# Building a better minibinder against ribosomal protein uS4, edit by edit

The target is the bacterial small ribosomal subunit protein uS4.

Target sequence: MLLQLLESRLDNVIYRMGFGSTRAEARQLVSHKAVTVNGQVVNIPSYQVKAGDVVAVREKAKKQVRIQEALGLAAQIGFPGWVSVDTAKMEGIFKNMPDRSELSGDINEQLVVEFYSK

Starting binder: SKLEKIRKARRKMRRLMRKSLANYLYNILNDDDDDEDDDEIAFYDFVLDLRVIIRIYRRTVRAILAQ

Backbone model:
Amino acid sequence: MLLQLLESRLDNVIYRMGFGSTRAEARQLVSHKAVTVNGQVVNIPSYQVKAGDVVAVREKAKKQVRIQEALGLAAQIGFPGWVSVDTAKMEGIFKNMPDRSELSGDINEQLVVEFYSK
Amino acid sequence: SKLEKIRKARRKMRRLMRKSLANYLYNILNDDDDDEDDDEIAFYDFVLDLRVIIRIYRRTVRAILAQ
Repeated sequence: MLLQLLESRLDNVIYRMGFGSTRAEARQLVSHKAVTVNGQVVNIPSYQVKAGDVVAVREKAKKQVRIQEALGLAAQIGFPGWVSVDTAKMEGIFKNMPDRSELSGDINEQLVVEFYSK
Repeated sequence: SKLEKIRKARRKMRRLMRKSLANYLYNILNDDDDDEDDDEIAFYDFVLDLRVIIRIYRRTVRAILAQ
């Protein structure tokens, strides 16, 4: 329950959707008004995202290199099962609270090397 | 070769830095947005882009050298 509530924070959702490469970066994206929830700018990192909410990168922010690079890597690694992400639109749907078994995952260092050495 | 992979990573780093600078300059010169705190935020976002780009480059080089 507690871990599920933490994962529904907007800053964590932005991180899981691949828009920020770290949780700190995702939090900064939220506080810098770079993201929307259902079309409305939300700059509160602790905002509780509900199932079915559409979370997106705001149009003016889509050109930021840090977002583009984070999303490219996340698309190669894969997204968690409780989000659905359209990488071309830079938007995602928070589908449901994550199952406890879904809350683990490791980054494959070889995929990072391959992505950035091309 | 490892050297060629490092050279490609460096070229990508330079390309991303140029792109990030161009985005920043566009944002401050085309400031039509009344929602403005905004040159300071744009500059800070640019600095964050650079930090991410440099971090990715350094991590990539370390991983290549460890192969």

Every structure here, and every gain, loss or tie, is a computed estimate, not a laboratory measurement.

## 1. K5A, S20E and D49E

The first mutant takes the starting binder as its working design and edits helix 1 twice (K5A, S20E) and helix 2 once (D49E). Predicted verdict: destabilizing for binding, so the edits are dropped. In the working design, the side chain of D49 hydrogen-bonds to the target's backbone at V65 and R66 and forms a salt bridge with R66, while K5 and S20 make only slight contact. The mutant's own pose is too uncertain to read. Glutamate keeps the negative charge but is longer, which may not suit this spot.

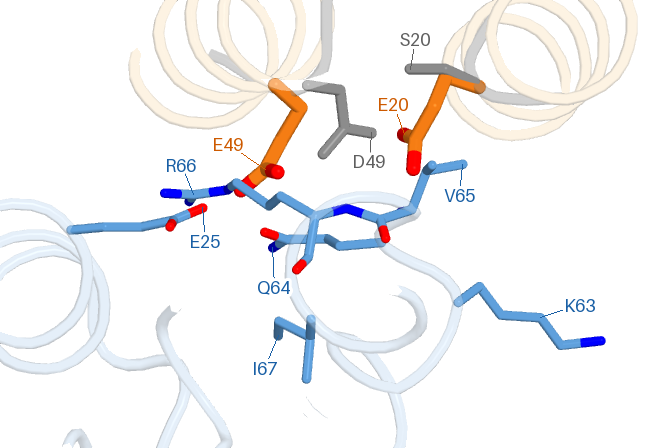
Close-up of D49E and S20E laid onto the earlier design's pose, with the old side chains gray, the new ones orange and target residues including V65 and R66 blue. The close-ups each come from a single predicted structure, whose polar contacts are dashed; the discussion ignores those that don't recur across predictions.

## 2. L16M and D49Y

This mutant pairs L16M on helix 1 with D49Y on helix 2. Scored against the target, it shows a predicted loss in affinity, and the working design stays as it was. L16 rests against the target's V65 and E69; D49 holds V65 and R66 as before. No reliable pose shows what replaces those contacts. Tyrosine has no negative charge to offer R66, a likely handicap, though the two edits can't be separated.

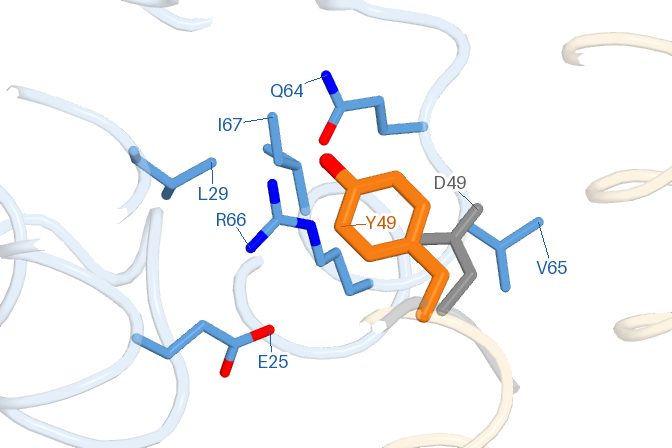
Close-up of D49Y laid onto the earlier design's pose, with target residues including Q64, V65 and R66.

## 3. L48D, D49E and T60E

All three edits fall on helix 2, and each leaves an acidic residue. According to the prediction, they make the binder worse at holding the target, and none is kept. L48 lies against the target's Q28 and R66, D49 is the anchor at V65 and R66, and T60 lightly meets V113 and Y116. With no dependable pose, the new contacts are unknown. One possible factor is T60E, which puts a charge beside the greasy V113.

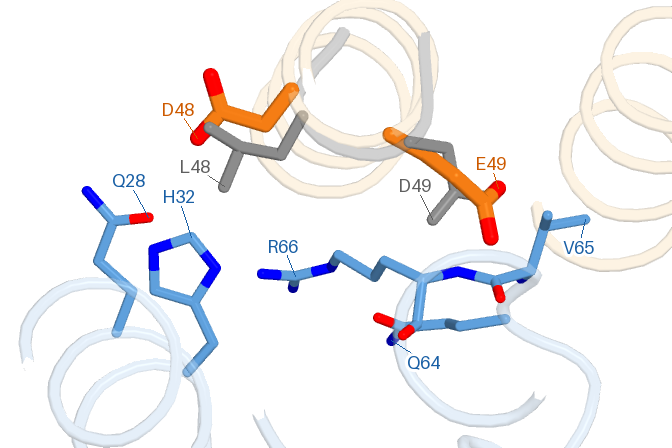
Close-up of D49E and L48D laid onto the earlier design's pose, with target residues including Q28, V65 and R66.

## 4. L16M and D35E

Here L16M returns, now with D35E in the loop between the helices. The interface with the target is predicted to be about as stable as before, and the working design doesn't change. L16 touches V65 and E69, and D35 forms salt bridges with the target's K33 and R58. The mutant's contacts can't be read with confidence, but both swaps are mild: one greasy side chain for another, and one acid for another.

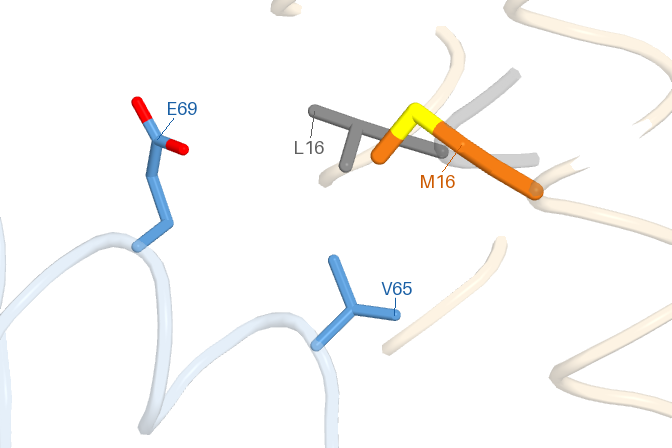
Close-up of L16M, with target residues V65 and E69.

## 5. L48A and T60V

This mutant shortens one helix 2 side chain (L48A) and makes another greasier (T60V). Predicted verdict: strongly stabilizing for binding, so both edits join the working design. A48 still meets the target's R66 but no longer Q28, and V60 now sits firmly against Y116. Elsewhere, K5 and K8 reach S117 and M13 reaches Y116, while R55 gives up its hydrogen bond to S21. Valine's greasy surface probably suits the ring of Y116 better than threonine's, though the share due to each edit is unknown.

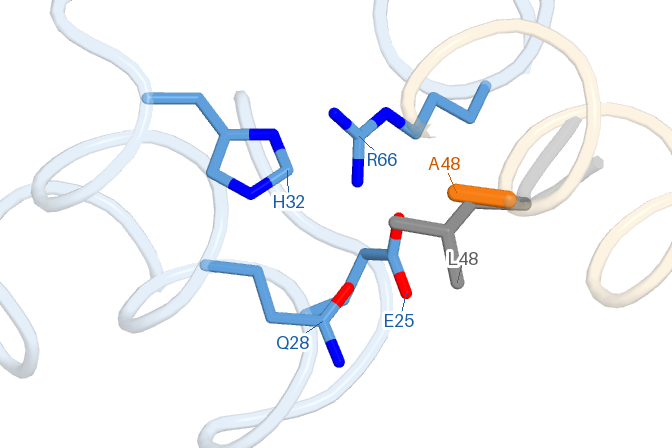
Close-up of L48A, with target residues E25, Q28, H32 and R66.

## 6. A9N and K19A

Both edits are on helix 1. Scored against the target, the pair brings a large predicted loss in affinity and is discarded. K19 lies along the target's V65 and hydrogen-bonds to Q68; A19 only grazes V65. Position 9 makes slight contact with Y116 either way. K5, K8 and M13 lose their new contacts, while I41, D49 and A63 pick up others. Alanine is too short and too plain to replace lysine's hydrogen bond, a likely part of the loss.

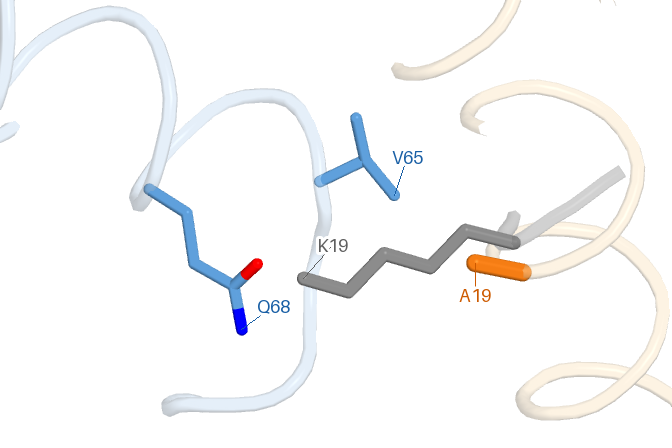
Close-up of K19A, with target residues V65 and Q68.

## 7. N23H and D33E

N23H sits near the end of helix 1 and D33E in the loop. According to the prediction, they leave the binder about as good at holding the target as before, and they aren't carried forward. The side chain of N23 hydrogen-bonds to the target's backbone at K63, and H23 does the same while also resting against K63. D33 has a light touch on K60 that E33 loses. Histidine can hydrogen-bond as asparagine does, which may explain the tie.

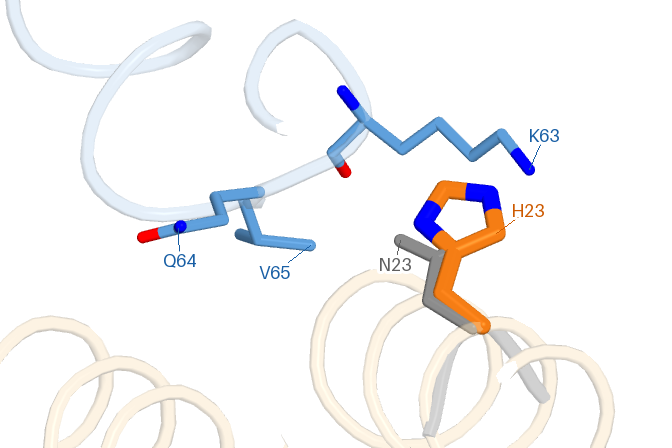
Close-up of N23H, with target residues K63, Q64 and V65.

## 8. K19Y and I64L

Position 19 changes again, this time to tyrosine, alongside I64L on helix 2. The interface with the target is predicted to be less stable, and the working design stands. Y19 still covers the target's V65 but lacks K19's hydrogen bond to Q68. L64 keeps the contact I64 had with V113, and R51 loses its hydrogen bond to Q28. Surface contact with V65 alone may not make up for the missing polar ones.

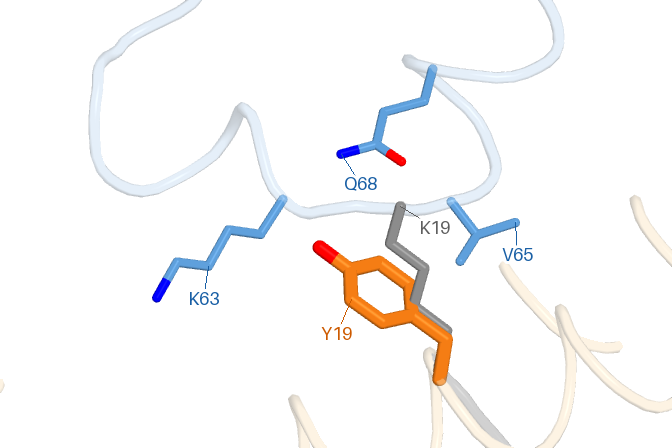
Close-up of K19Y, with target residues K63, V65 and Q68.

## 9. Y26R, R51F and V52H

This mutant edits helix 1 once (Y26R) and helix 2 twice (R51F, V52H). Predicted verdict: strongly destabilizing for binding, and nothing is kept. Y26 lightly meets the target's K63, R51 hydrogen-bonds to Q28, and V52 lies against E25 and R66. The mutant has no trustworthy pose. Arginine at 26 would bring a positive charge toward a lysine, and phenylalanine at 51 can't supply a side-chain hydrogen bond; either could contribute.

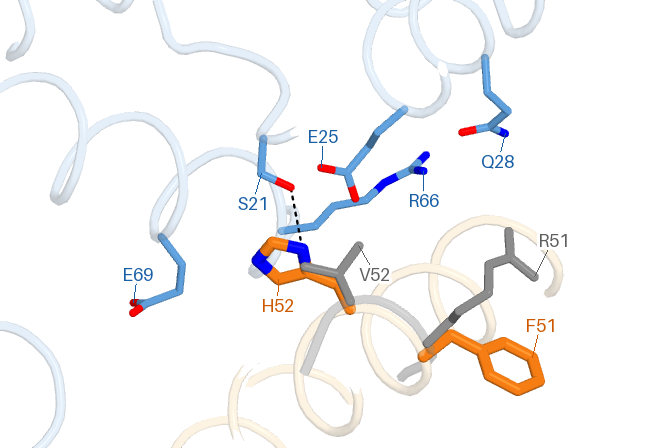
Close-up of V52H and R51F, with target residues including E25, Q28 and R66.

## 10. K19E and V60R

K19E reverses a charge on helix 1, and V60R swaps a small greasy side chain on helix 2 for a long charged one. Scored against the target, they bring a large predicted loss in affinity, and both are rejected. K19 had held V65 and Q68, and V60 had rested on Y116; neither replacement keeps a steady contact with the target. The whole pose shifts, and K5, K8 and K12 lose their places, though D35, I41 and D49 gain some contacts. Arginine is probably a poor stand-in for valine beside Y116.

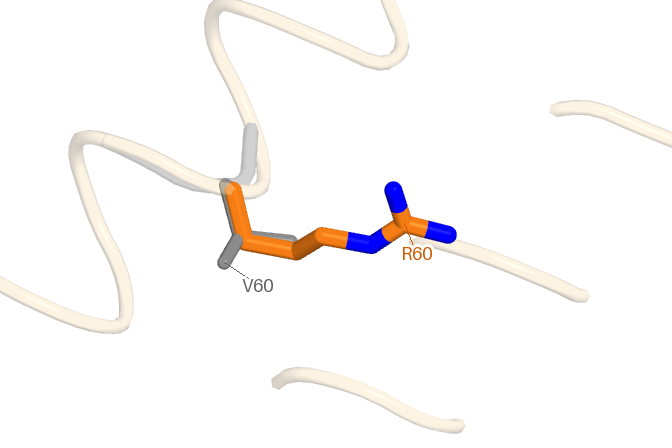
Close-up of V60R with the old binder laid onto the new pose, where no target residue is close enough to be drawn.

## 11. K12L and I53W

K12L is on helix 1 and I53W on helix 2. According to the prediction, they make the binder much worse at holding the target, so the working design is unchanged. K12 rests against the target's Y116 and I53 against V65. No clear pose shows where the new side chains go. Tryptophan is far bulkier than isoleucine and may not fit against V65, but K12L could be equally responsible.

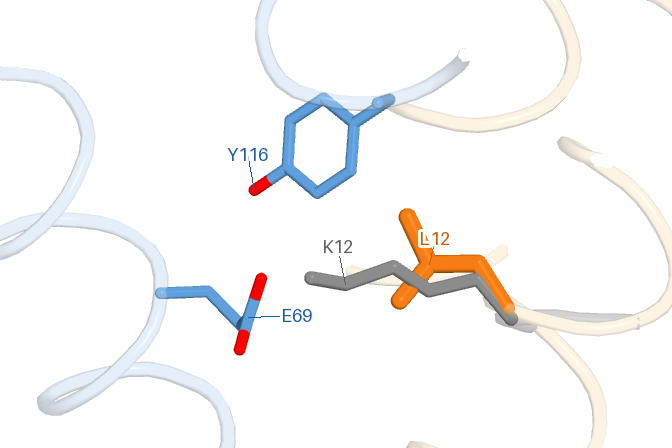
Close-up of K12L laid onto the earlier design's pose, with target residues E69 and Y116.

## 12. Y26D and D37N

Y26D puts an acid on helix 1, and D37N removes one from the loop. The interface with the target is predicted to be more stable, and both edits are carried forward. Y26 only brushed the target's K63, whereas D26 forms a salt bridge with it, and neighboring N27 gains a hydrogen bond to the same lysine. Position 37 has no steady contact before or after. Opposite charges at 26 and K63 are the likeliest reason.

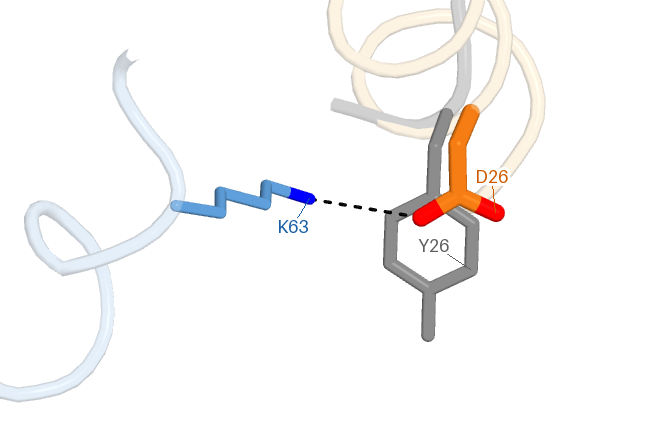
Close-up of Y26D, with target residue K63.

## 13. N27L, D49S and I56L

This mutant changes N27 on helix 1 and D49 and I56 on helix 2. Predicted verdict: strongly destabilizing for binding, and the edits are set aside. N27 hydrogen-bonds to the target's K63, D49 to the backbone of V65 and R66, and I56 lies against Y116. The new contacts can't be read reliably. Serine lacks aspartate's charge, a plausible weakness beside R66, but this mutant alone can't single it out.

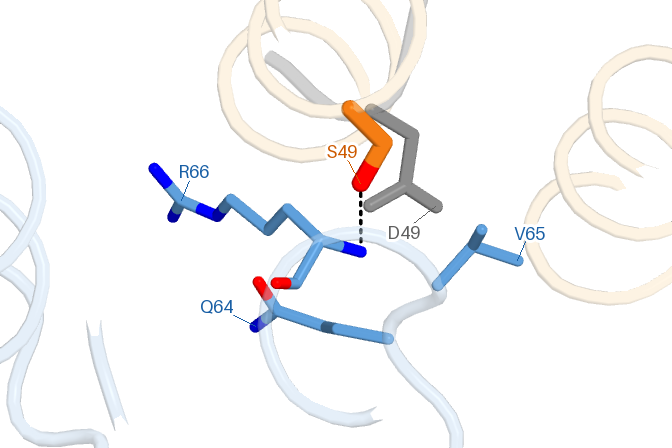
Close-up of D49S, with target residues Q64, V65 and R66.

## 14. N27H and I56Y

The same two positions, 27 and 56, now take ring-bearing side chains. Scored against the target, the mutant shows a large predicted loss in affinity and is not kept. The contacts at stake are N27's hydrogen bond to K63 and I56's greasy contact with Y116. Without a dependable pose, their fate is unknown. Tyrosine is larger and more polar than isoleucine, which may be awkward here.

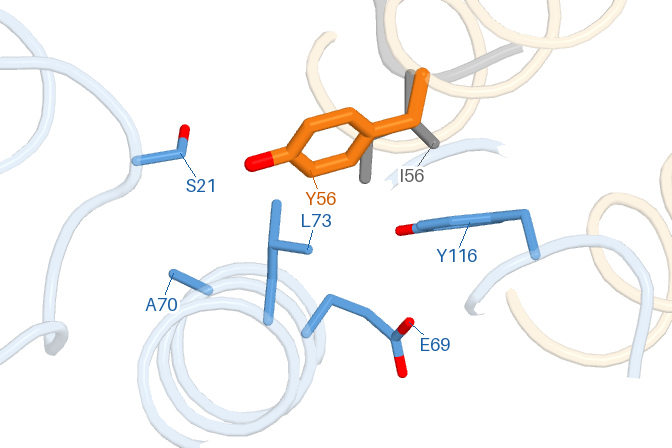
Close-up of I56Y, with target residues including E69, L73 and Y116.

## 15. N27L, Y44Q and I56L

N27L and I56L come back, this time with Y44Q on helix 2. According to the prediction, they make the binder better at holding the target, and all three enter the working design. L27 rests on K63 instead of hydrogen-bonding to it, and L56 keeps I56's contact with Y116. Y44 hydrogen-bonded to Q28 and touched H32; Q44 does both with H32. M13 and R51 each lose a contact, so the contact changes don't clearly explain the gain.

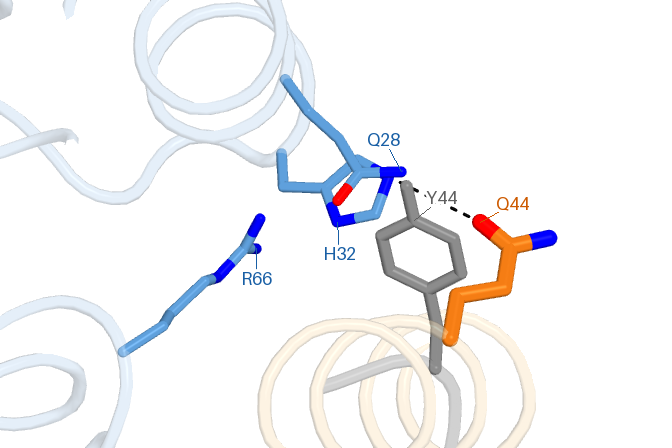
Close-up of Y44Q, with target residues Q28, H32 and R66.

## 16. L16M and D49S

Both edits have appeared before, but never together. The interface with the target is predicted to be much less stable, and the working design holds. M16 keeps L16's contacts with V65 and E69. S49 still hydrogen-bonds to the backbone of R66, but not to that of V65, and R55 loses its salt bridge with E25. Serine's shorter, uncharged side chain seems a weaker anchor than aspartate's.

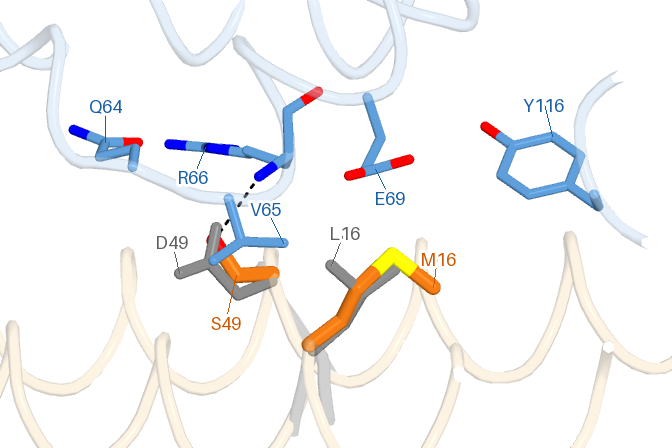
Close-up of D49S and L16M, with target residues including V65, R66 and E69.

## 17. D32E and D49S

D49S is now paired with D32E in the loop. Predicted verdict: destabilizing for binding, and neither edit stays. Position 32 has no steady contact with the target in either version. S49 again keeps the backbone hydrogen bond at R66 and loses the one at V65, while R59 lets go of V112. With position 32 so quiet, D49S is the likelier cause.

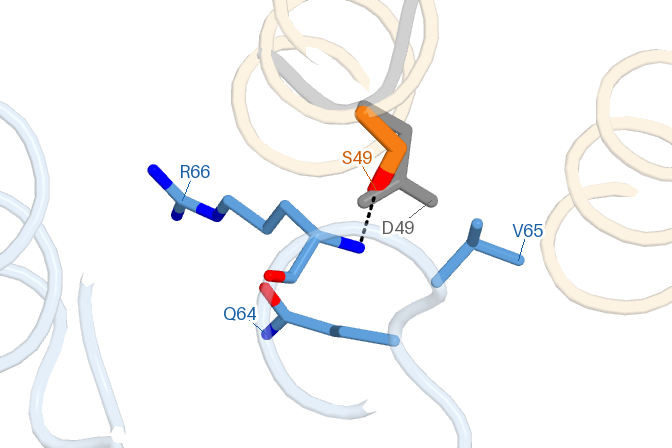
Close-up of D49S in the mutant that also carries D32E, with target residues Q64, V65 and R66.

## 18. R14L and D49S

The last mutant joins D49S to R14L on helix 1. Scored against the target, it shows a predicted loss in affinity, and the working design is left alone. Position 14 has no steady target contact before or after. S49 loses the same hydrogen bond at V65, and S20 loses its contact with that residue. Suspicion again falls on serine, though R14L isn't ruled out.

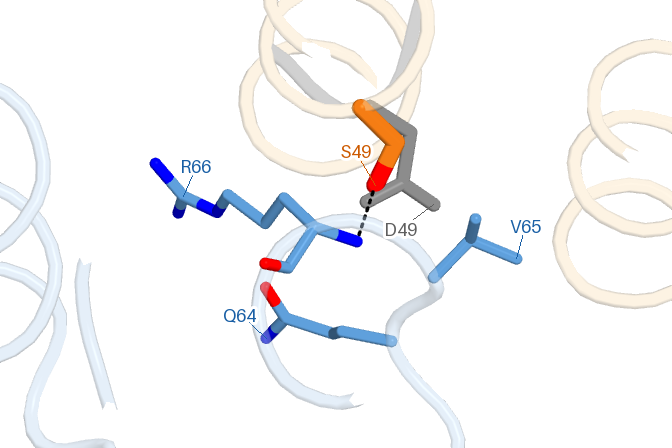
Close-up of D49S in the mutant that also carries R14L, with target residues Q64, V65 and R66.

## The final design

The overall best is the mutant from trial 15, predicted to bind far better than the starting binder. It carries Y26D, N27L, D37N, Y44Q, L48A, I56L and T60V.

Final binder: SKLEKIRKARRKMRRLMRKSLANYLDLILNDDDDDENDDEIAFQDFVADLRVIIRLYRRVVRAILAQ

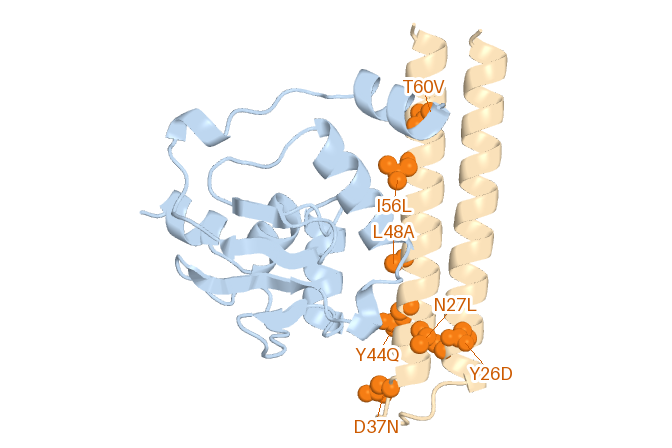
The whole final complex, with the target pale blue, the binder pale orange and the side chains that differ from the start shown as orange spheres.

## What this target wants from a binder

The predictions favor an aspartate at 49, facing the target's V65 and R66. Glutamate, tyrosine and serine there all came with losses, always alongside other edits. They also favor lysine at 19, which covers V65 and hydrogen-bonds to Q68; alanine, tyrosine and glutamate each lost that bond, again in company.

Near the target's K63, an acid at 26 looks useful and arginine looks risky. Around Y116 and V113, small or medium greasy side chains suit positions 56 and 60: valine at 60 came with a gain, while glutamate and arginine there came with losses, as did tyrosine at 56. At 48, alanine came with a gain and aspartate with a loss. Arginines at 51, 55 and 59 pair with the target's acids E25 and E109 in the final model, though only 51 was edited, in a mutant that lost.

What to avoid, then, is disturbing D49 or K19, placing charge against the greasy patch, or bringing positive charge to K63. Since every mutant combined edits, these are leanings to test one at a time, not rules.